# Substitutions in a nanobody against a bacterial transferase hexapeptide repeat protein

The target was a bacterial transferase hexapeptide repeat protein from Bacillota, possibly one domain of it.

Target sequence: MIVGWEGKEPQLDLTVRMAENASAVGDVTAEAGVSLWYGAVVRGDISPIRIGRDTNIQDNAVIHGDPGVPTELGAQVSVGHSAVLHSCRVEDGCVIGMGAVVLKGCVIGAESMVAAGAVVAGGAIIPPGSLVVGVPGRVKRALTPEERQKLRDNAAEYLRLAAQLPQAEKRSRA

Starting nanobody, numbered sequentially along the chain: QVQLVETGGGLVQPGGSLRLSCTASGFNVSTGIVTWYRQAPGKQRELVAVIIGEGAIINYTDSVRGRFTISRDNTKNMVYLQMNSLKPEDTAVYYCNVLSGSSWGQGTQVTVSS

Here is the predicted structure of the unmutated complex.
Amino acid sequence: MIVGWEGKEPQLDLTVRMAENASAVGDVTAEAGVSLWYGAVVRGDISPIRIGRDTNIQDNAVIHGDPGVPTELGAQVSVGHSAVLHSCRVEDGCVIGMGAVVLKGCVIGAESMVAAGAVVAGGAIIPPGSLVVGVPGRVKRALTPEERQKLRDNAAEYLRLAAQLPQAEKRSRA
Amino acid sequence: QVQLVETGGGLVQPGGSLRLSCTASGFNVSTGIVTWYRQAPGKQRELVAVIIGEGAIINYTDSVRGRFTISRDNTKNMVYLQMNSLKPEDTAVYYCNVLSGSSWGQGTQVTVSS
């Protein structure tokens, strides 16, 4: 479902693939190759949301934010099932694990992994190439080259899968 | 088109100060997310400081906390990095950046040497 909000319409590149029950609301920009999977909700009614190329927003993931605090995702980011991103910056090539939460004011540095179920507390600055685990999320260590390759492989796999995704009809509702 | 231009770098002795400026066009610094990065020779580019949104949420990487201050002038659409108590390890090319539509400028060189 593609929904306008207070005169702002989602700006989705023509190549964006959406599951039938995914939603994009209001001030949302999605670049080429972005995919929104089943039950994903990207709601830019309170603050803007920007999603870089080839990023995948997986099943039941939620992106929202606080007034005046935008959410930005870089290129080739994978947002795992039921993850929650709220007013944060996730740089290129990151994987946000299933059920993870990234809170207001966080910056997740490029090619980092936030482990499944981790909760990254507000304002955290995560260096590039980090493995973040736990509640509250802490940098456990740097990722190995093999682990970084797995992050790239995940984004590439979702690009292939998204090509097969039946398209949700693009409609705007005032 | 988004363009960000960095100025204010130079050569300074350890313990000295510099103020970097980032002039933005095609992007509104008062509502967006602006970051300062730096890249030393042979190293990955690293985040230094960030200023986020209308409320100006600010944070720093641990190595600069207490020495560097990010700020902005919304009327001039500019972002600053005040760098105090500079150390040789702060030597790098400094960049300001935004994610959306981002391209990296040439940056501004900061050299801290005796």
């Amino acid at each position: 479902m593609i929904v306008g909000w207070e005169g702002k319409e989602p700006q989705l590149d023509l190549t964006v693939r959406m599951a039938e029950n995914a939603s994009a609301v209001g001030d949302v920009t999605a670049e080429a190759g972005v995919s929104l999977w089943y039950g994903a909700v990207v709601r830019g009614d309170i603050s803007p949301i920007r999603i870089g190329r080839d990023t995948n927003i997986q099943d039941n993931a939620v992106i929202h934010g606080d007034p005046g605090v935008p959410t930005e995702l870089g290129a080739q980011v994978s947002v795992g099932h039921s993850a929650v991103l709220h007013s944060c910056r996730v740089e290129d090539g990151c994987v946000i694990g299933m059920g993870a939460v990234v809170l207001k004011g966080c910056v997740i540095g490029a090619e980092s992994m936030v482990a499944a179920g981790a909760v990254v507390a507000g304002g955290a600055i995560i260096p590039p190439g980090s493995l973040v685990v736990g509640v509250p999320g802490r940098v456990k260590r740097a990722l190995t080259p093999e682990e970084r390759q797995k992050l790239r492989d995940n984004a590439a796999e979702y690009l292939r899968l998204a090509a097969q995704l039946p398209q949700a009809e693009k409609r705007s509702r005032a | 088109q988004v363009q960000l231009v960095e100025t204010g770098g130079g050569l300074v002795q350890p313990g000295g100060s510099l103020r970097l400026s980032c002039t933005a066009s095609g992007f509104n610094v008062s509502t967006g997310i602006v970051t300062w990065y730096r890249q030393a020779p042979g190293k990955q580019r690293e985040l230094v400081a960030v200023i986020i949104g209308e409320g100006a949420i600010i944070n720093y990487t641990d190595s600069v906390r207490g020495r560097f201050t990010i700020s902005r002038d919304n009327t001039k659409n500019m972002v600053y990095l005040q760098m105090n108590s500079l150390k040789p390890e702060d030597t790098a090319v400094y960049y300001c950046n935004v994610l959306s539509g981002s391209s990296w400028g040439q940056g501004t060189q900061v050299t801290v040497s005796s």

Nothing was measured in a laboratory: the structures were computed, and each effect was judged by how a model rated the interface.

Step 1. A56G/S100T altered two binder residues with no steady target contact, Ala56 in CDR2 and Ser100 in CDR3. The variant scored below the starting design, which remained the parent sequence. It could not be placed reliably on the target, and the contacts did not explain the loss.

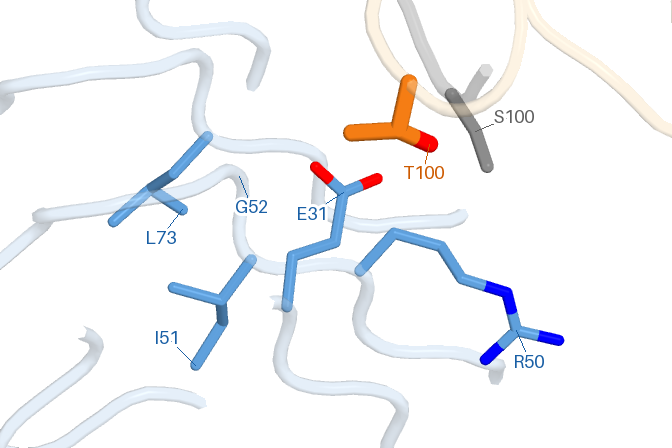
S100T near target Glu31, Arg50 and Leu73, with the old side chain in gray, the new one in orange and target residues in blue. Dashes in these pictures mark polar contacts in a single prediction; a bond that most other predictions lack is treated as absent in the text.

Step 2. V98A shortened a CDR3 side chain that only grazed target Arg89. The substitution was predicted to be deleterious and was dropped. No convincing complex emerged; with so little direct contact, the valine may have mattered mainly for the shape of its loop.

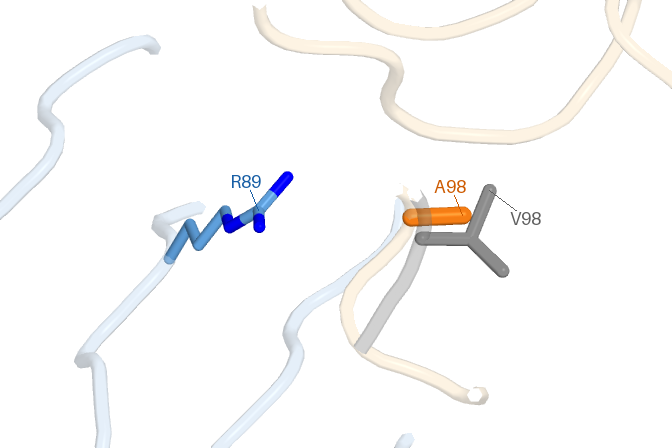
V98A beside target Arg89.

Step 3. I57E/G101F replaced Ile57 in CDR2, which rested against target Val69 and Lys104, and Gly101 in CDR3, which brushed target Glu31. By the model, the variant was far less likely to bind, and it was discarded. Its position on the target was uncertain. A carboxylate beside the nonpolar Val69 was a plausible cause, although this step did not separate the two substitutions.

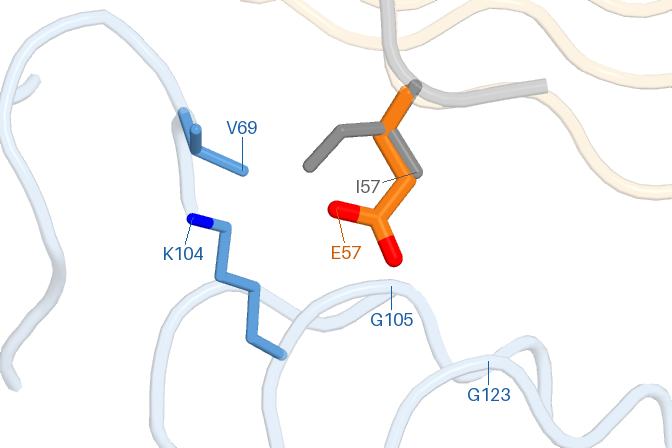
I57E with target Val69, Lys104, Gly105 and Gly123.

Step 4. I33W/L99N changed Ile33 in CDR1, which lay against target Pro70, Glu72 and Arg89, and Leu99 in CDR3, which contacted target Glu72, Gly74 and Arg89. The variant was predicted to bind more tightly and became the parent sequence. Trp33 kept the isoleucine's partners, added target Cys88, Gly105 and Val107, and hydrogen-bonded to the Pro70 backbone, while Asn99 only skimmed Glu72. Framework Gln44 and Glu46 met target Pro128, but binder Thr35, Val50 and Ile52 lost their respective contacts with target Arg89, Val107 and Gly105. The indole, a broad ring with a hydrogen-bond donor, appeared to suit this patch, though the gain belonged to the pair.

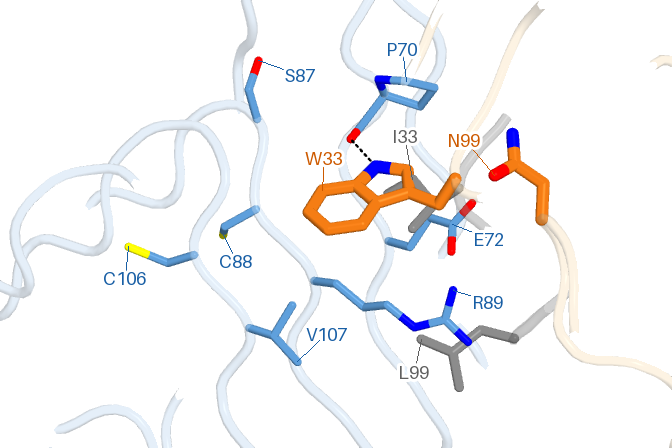
I33W/L99N among target Pro70, Glu72, Cys88, Arg89 and Val107.

Step 5. I52T/N59R/S100G touched two loops. In CDR2, Ile52 contacted target Val69, while Asn59 hydrogen-bonded to the backbone of target Gly123 and leaned on Ile125; in CDR3, Ser100 grazed target Glu72. The combination was expected to hurt and was not kept. Thr52 and Gly100 made only faint contacts, and Arg59 met Gly123 without the hydrogen bond. The framework also left target Pro128. These losses probably outweighed new contacts made by binder Trp33, Glu54 and Ile57.

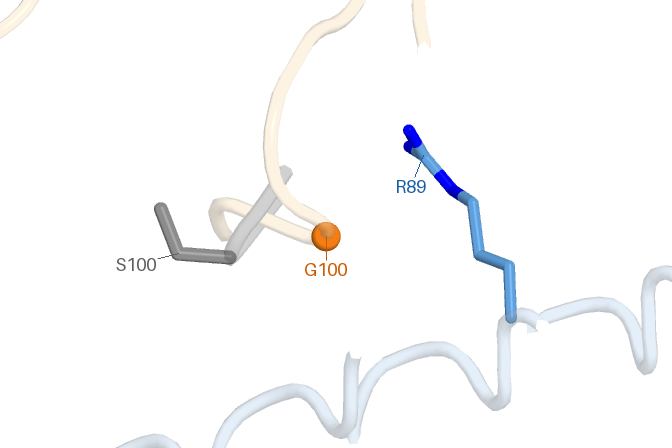
S100G near target Arg89, with the old binder superimposed on the new pose.

Step 6. I52K/G53Y/I57T rewrote part of CDR2, where Ile52 sat against target Val69, Gly53 brushed target Gly68, and Ile57 lightly touched target Val69 and Lys104. The variant scored far below the parent sequence, which was retained. No dependable binding mode was found. Exchanging two nonpolar side chains for polar ones while adding a ring at a glycine may have spoiled the fit around Val69.

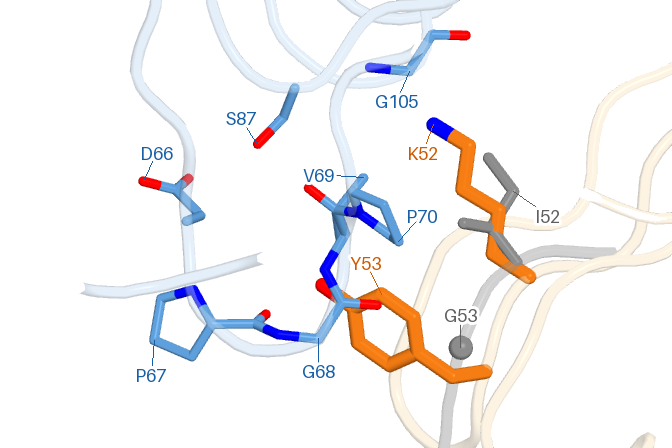
I52K/G53Y laid onto the parent's pose, near target Gly68, Val69, Pro70 and Gly105.

Step 7. I52Y put an aromatic ring in place of the CDR2 isoleucine that contacted target Val69. Binding was predicted to be much weaker, so Ile52 stayed. Tyr52 still reached Val69 and added target Gly105, and binder Trp33 gained a backbone hydrogen bond with target Arg89, but framework Gln44 and Glu46 lost target Pro128. The larger ring may have tilted the nanobody, gaining local contact at the expense of the overall fit.

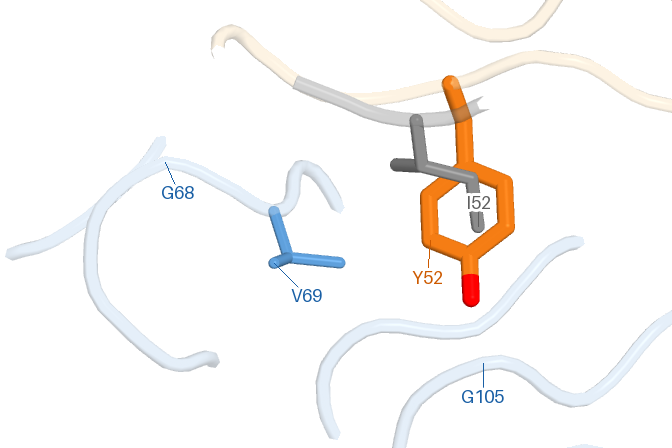
I52Y with target Gly68, Val69 and Gly105.

Step 8. G32D/N97Y replaced two residues in marginal contact, CDR1 Gly32 with target Pro70 and CDR3 Asn97 with target Arg89. The pair was predicted to be deleterious and was set aside. Yet Asp32 formed a salt bridge with target Arg50, Tyr97 lay against Arg89, and binder Thr35 regained its hydrogen bond to Arg89. The contacts did not account for the result, although exposed salt bridges often barely repay the cost of shedding water.

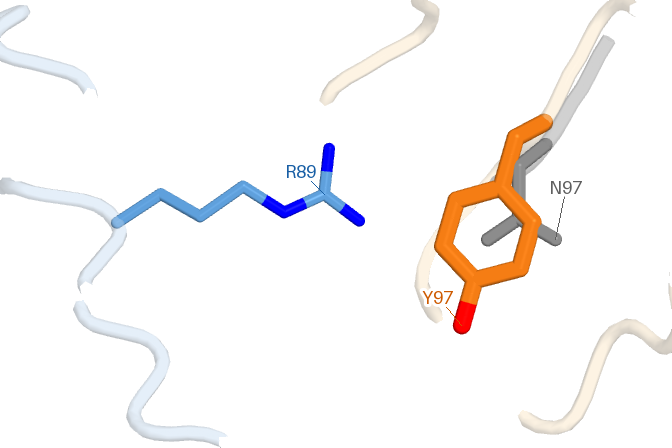
N97Y beside target Arg89.

Step 9. W33K/N59Y exchanged the CDR1 tryptophan, which spanned target Pro70, Arg89, Val107 and their neighbours, and the CDR2 asparagine at target Gly123 and Ile125. The model rated the variant much less likely to bind, and the parent sequence stood. The complex could not be modelled with confidence. Both old residues had hydrogen-bonded to the target backbone, and a flexible lysine would probably replace an indole poorly, especially beside the like charge of Arg89.

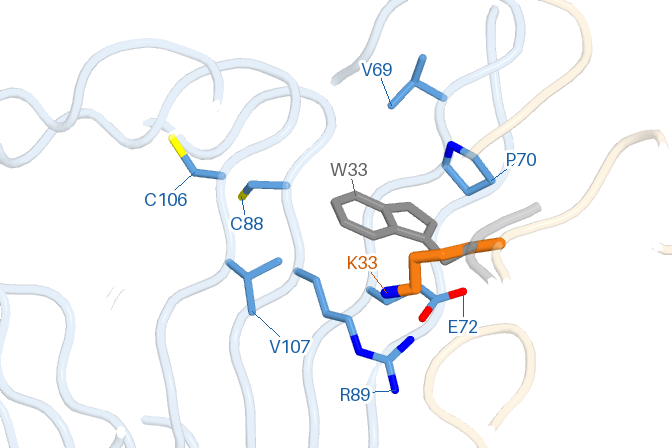
W33K laid onto the parent's pose, among target Pro70, Glu72, Arg89 and Val107.

Step 10. T31W enlarged a CDR1 residue that only skimmed target Gly68 and Pro70. The substitution was predicted to be beneficial and entered the parent sequence. Trp31 settled against both residues, binder Gly32 formed a backbone-to-backbone hydrogen bond with Gly68, and binder Ile52 recovered its contact with target Gly105. The gain may have come from seating CDR1 more closely on this target loop.

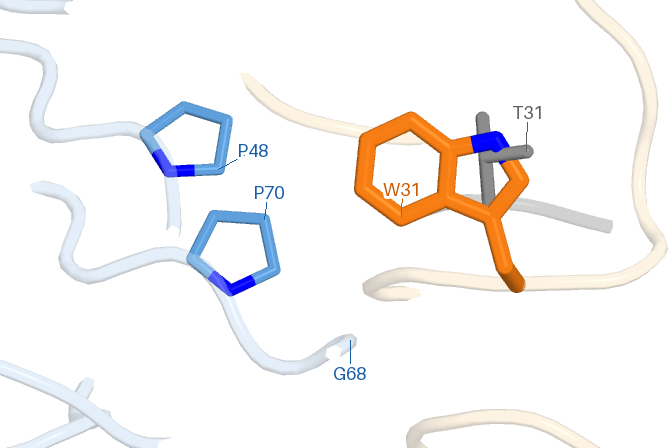
T31W with target Pro48, Gly68 and Pro70.

Step 11. W33I restored the original CDR1 residue, removing a ring that covered target Val69, Pro70, Glu72, Cys88, Arg89, Gly105 and Val107 and hydrogen-bonded to the Pro70 backbone. The variant was predicted to bind far more weakly, and Trp33 was kept. No reliable placement remained. This reversion isolated the tryptophan's importance, presumably because isoleucine could neither span the patch nor donate a side-chain hydrogen bond.

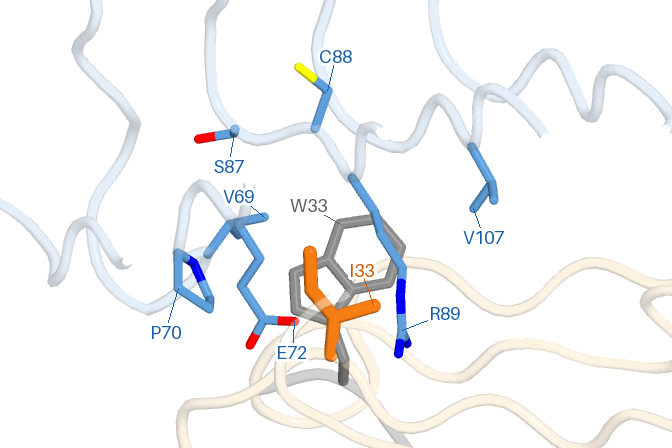
W33I among target Val69, Pro70, Cys88, Arg89 and Val107.

Step 12. G32D/V50T altered CDR1 Gly32, now bonded through its backbone to target Gly68, and CDR2 Val50, which grazed target Ile125. The pair was expected to hurt badly and was rejected. The model settled on no clear arrangement. A side chain at binder position 32 might have disturbed the close backbone approach, or threonine might have been too polar for position 50.

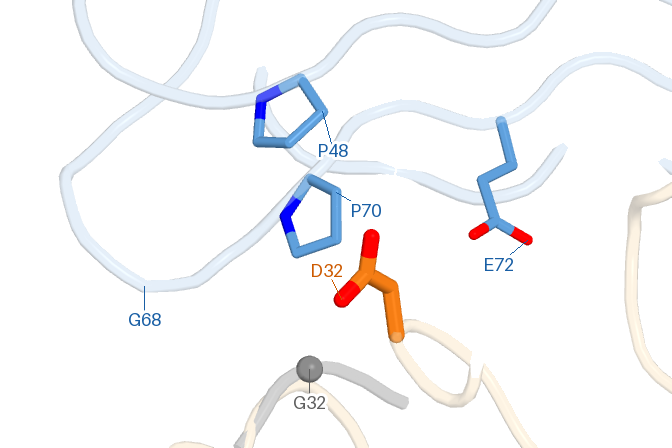
G32D near target Pro48, Gly68, Pro70 and Glu72.

Step 13. W31M/G32M/T35N changed three CDR1 residues: Trp31 on target Gly68 and Pro70, Gly32 bonded to Gly68, and Thr35 in light contact with target Arg89. The variant scored far below the parent sequence and went no further. It had no trustworthy pose. Disruption of CDR1 along Gly68 was a reasonable inference, but no single substitution could be blamed.

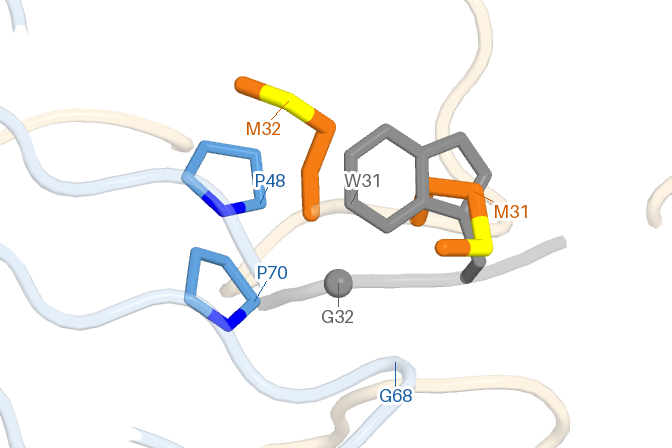
W31M/G32M with target Pro48, Gly68 and Pro70.

Step 14. G32L/W33F/S100N replaced CDR1 Gly32 and Trp33, bonded to the target backbone at Gly68 and Pro70, and CDR3 Ser100, which by now touched target Arg50 and hydrogen-bonded to target Glu72. The set was predicted to be strongly deleterious and was dropped. The binding geometry was left unresolved. Phenylalanine is aromatic but lacks the indole's reach and NH group, which may have contributed alongside the other two changes.

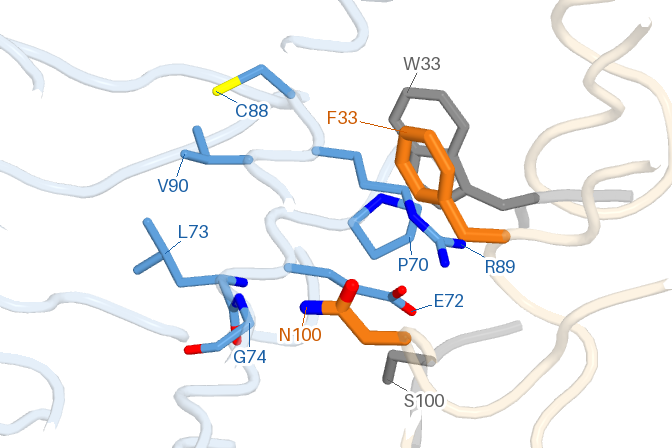
W33F/S100N near target Pro70, Glu72, Cys88 and Arg89.

Step 15. V50G removed a CDR2 side chain that made only glancing contact with target Ile125. By the model, binding became far less likely, so Val50 stayed. No well-defined complex was obtained. So slight a contact could hardly explain the loss; the β-branched valine may instead have steadied its strand and supported neighbouring binder side chains.

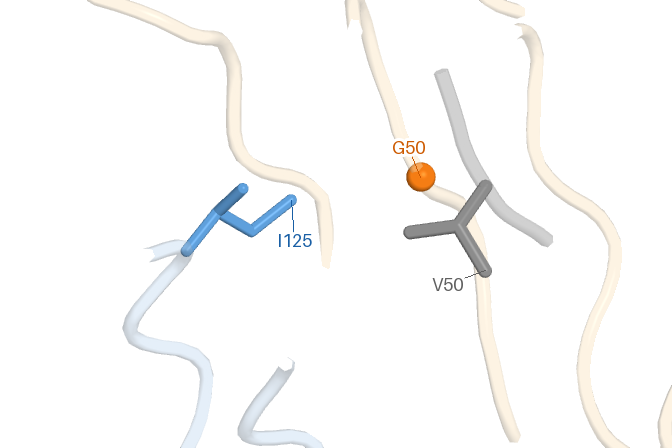
V50G beside target Ile125.

Step 16. I52N/S100N placed asparagine at CDR2 Ile52, which lay against target Val69 and Gly105, and at CDR3 Ser100, which engaged target Arg50 and Glu72. Much weaker binding was predicted, and the parent sequence was unchanged. The variant could not be positioned with any certainty. An amide probably suited Val69 poorly, though a cost from S100N could not be excluded.

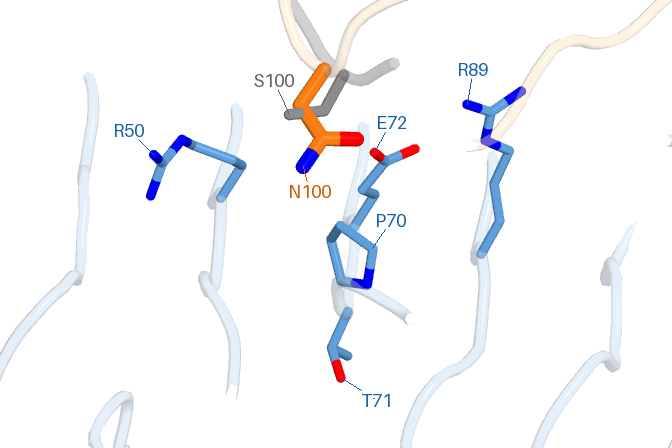
S100N laid onto the parent's pose, near target Arg50, Glu72 and Arg89.

Step 17. S100V replaced only that CDR3 serine, which touched target Arg50 and made both backbone and side-chain hydrogen bonds with target Glu72. The substitution was predicted to be about neutral and was not adopted. Val100 kept the backbone bond and rested against Glu72 and target Arg89. The hydroxyl thus seemed dispensable, or its loss was offset by the new packing.

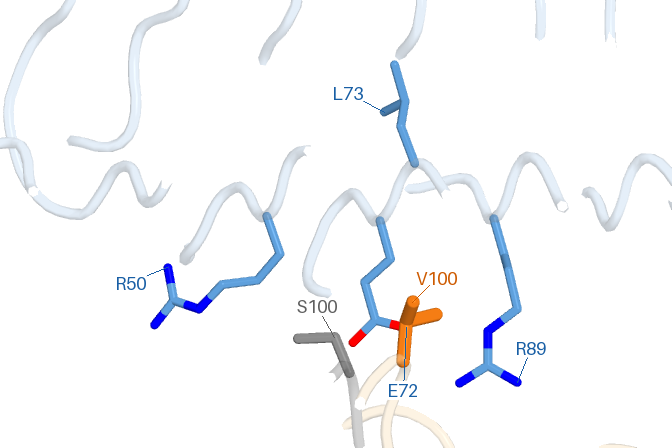
S100V with target Arg50, Glu72, Leu73 and Arg89.

Step 18. W31T/N99S/G101F changed CDR1 Trp31, which lay on target Gly68 and Pro70, and two CDR3 residues: Asn99, which brushed target Glu72 and Arg89, and Gly101, which had no steady contact. The variant scored above the parent sequence and replaced it. Thr31 hydrogen-bonded to the Gly68 backbone and Ser99 to Glu72, while Phe101 covered target Glu31, Arg50, Ile51, Gly52 and Glu72. Binder Ser100 gained a hydrogen bond to Arg89, and binder Ile57 settled against target Lys104. The added ring and polar bonds probably shared the credit. G101F had also appeared in step 3, suggesting that the loss there arose from I57E or from the different background.

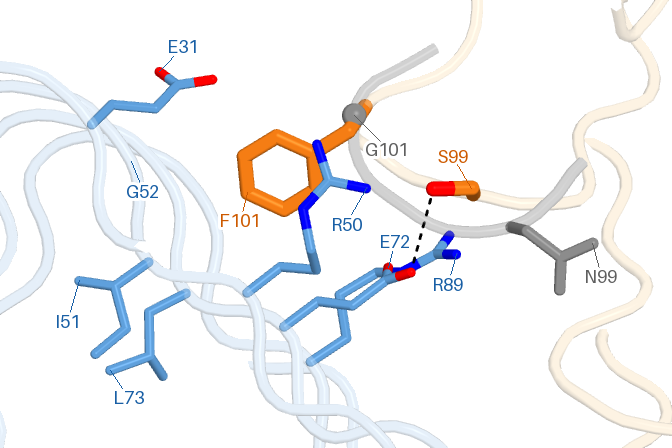
N99S/G101F among target Glu31, Arg50, Ile51, Gly52 and Glu72.

The best design overall came from step 18. It carried I33W/L99S/G101F relative to the start, scored far above that sequence, and had a confidently predicted interface.

Final sequence: QVQLVETGGGLVQPGGSLRLSCTASGFNVSTGWVTWYRQAPGKQRELVAVIIGEGAIINYTDSVRGRFTISRDNTKNMVYLQMNSLKPEDTAVYYCNVSSFSSWGQGTQVTVSS

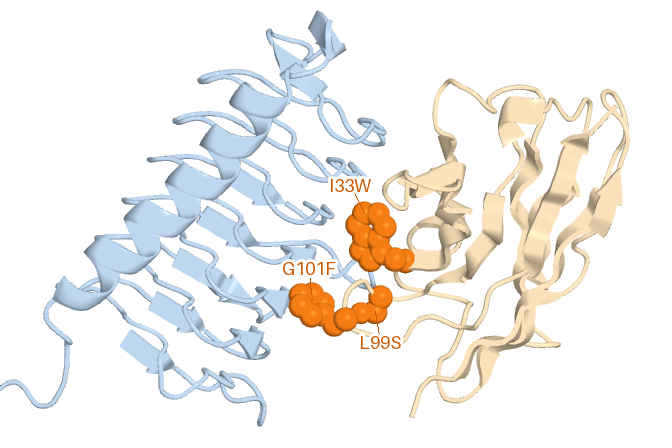
The final complex, with the target in pale blue, the binder in pale orange and the side chains that differ from the start as orange spheres.

Against this target, the predictions most clearly favored tryptophan at binder position 33, covering the patch around target Pro70, Arg89 and Val107 and bonding to its backbone. In the best design, binder Thr31 and Gly32 held the backbone of target Gly68, although tryptophan also served at 31. In CDR3, the favored combination was Ser99 and Ser100 bonded to target Glu72, with Phe101 over the target strand at Arg50 and Ile51; valine was tolerated at 100 in the preceding design. In CDR2, the predictions favored aliphatic Val50, Ile52 and Ile57, with Asn59 bonded to target Gly123. Framework Tyr37, Gln44, Glu46 and Leu47 completed the interface but were never varied.

The predictions argued against shrinking binder Trp33, Val50 or Val98 and against enlarging Ile52 to tyrosine. Less directly, because these changes came only in combinations, they also disfavored any side chain tried at binder position 32, polar or charged residues at 52 and 57, and bulky replacements for Asn59.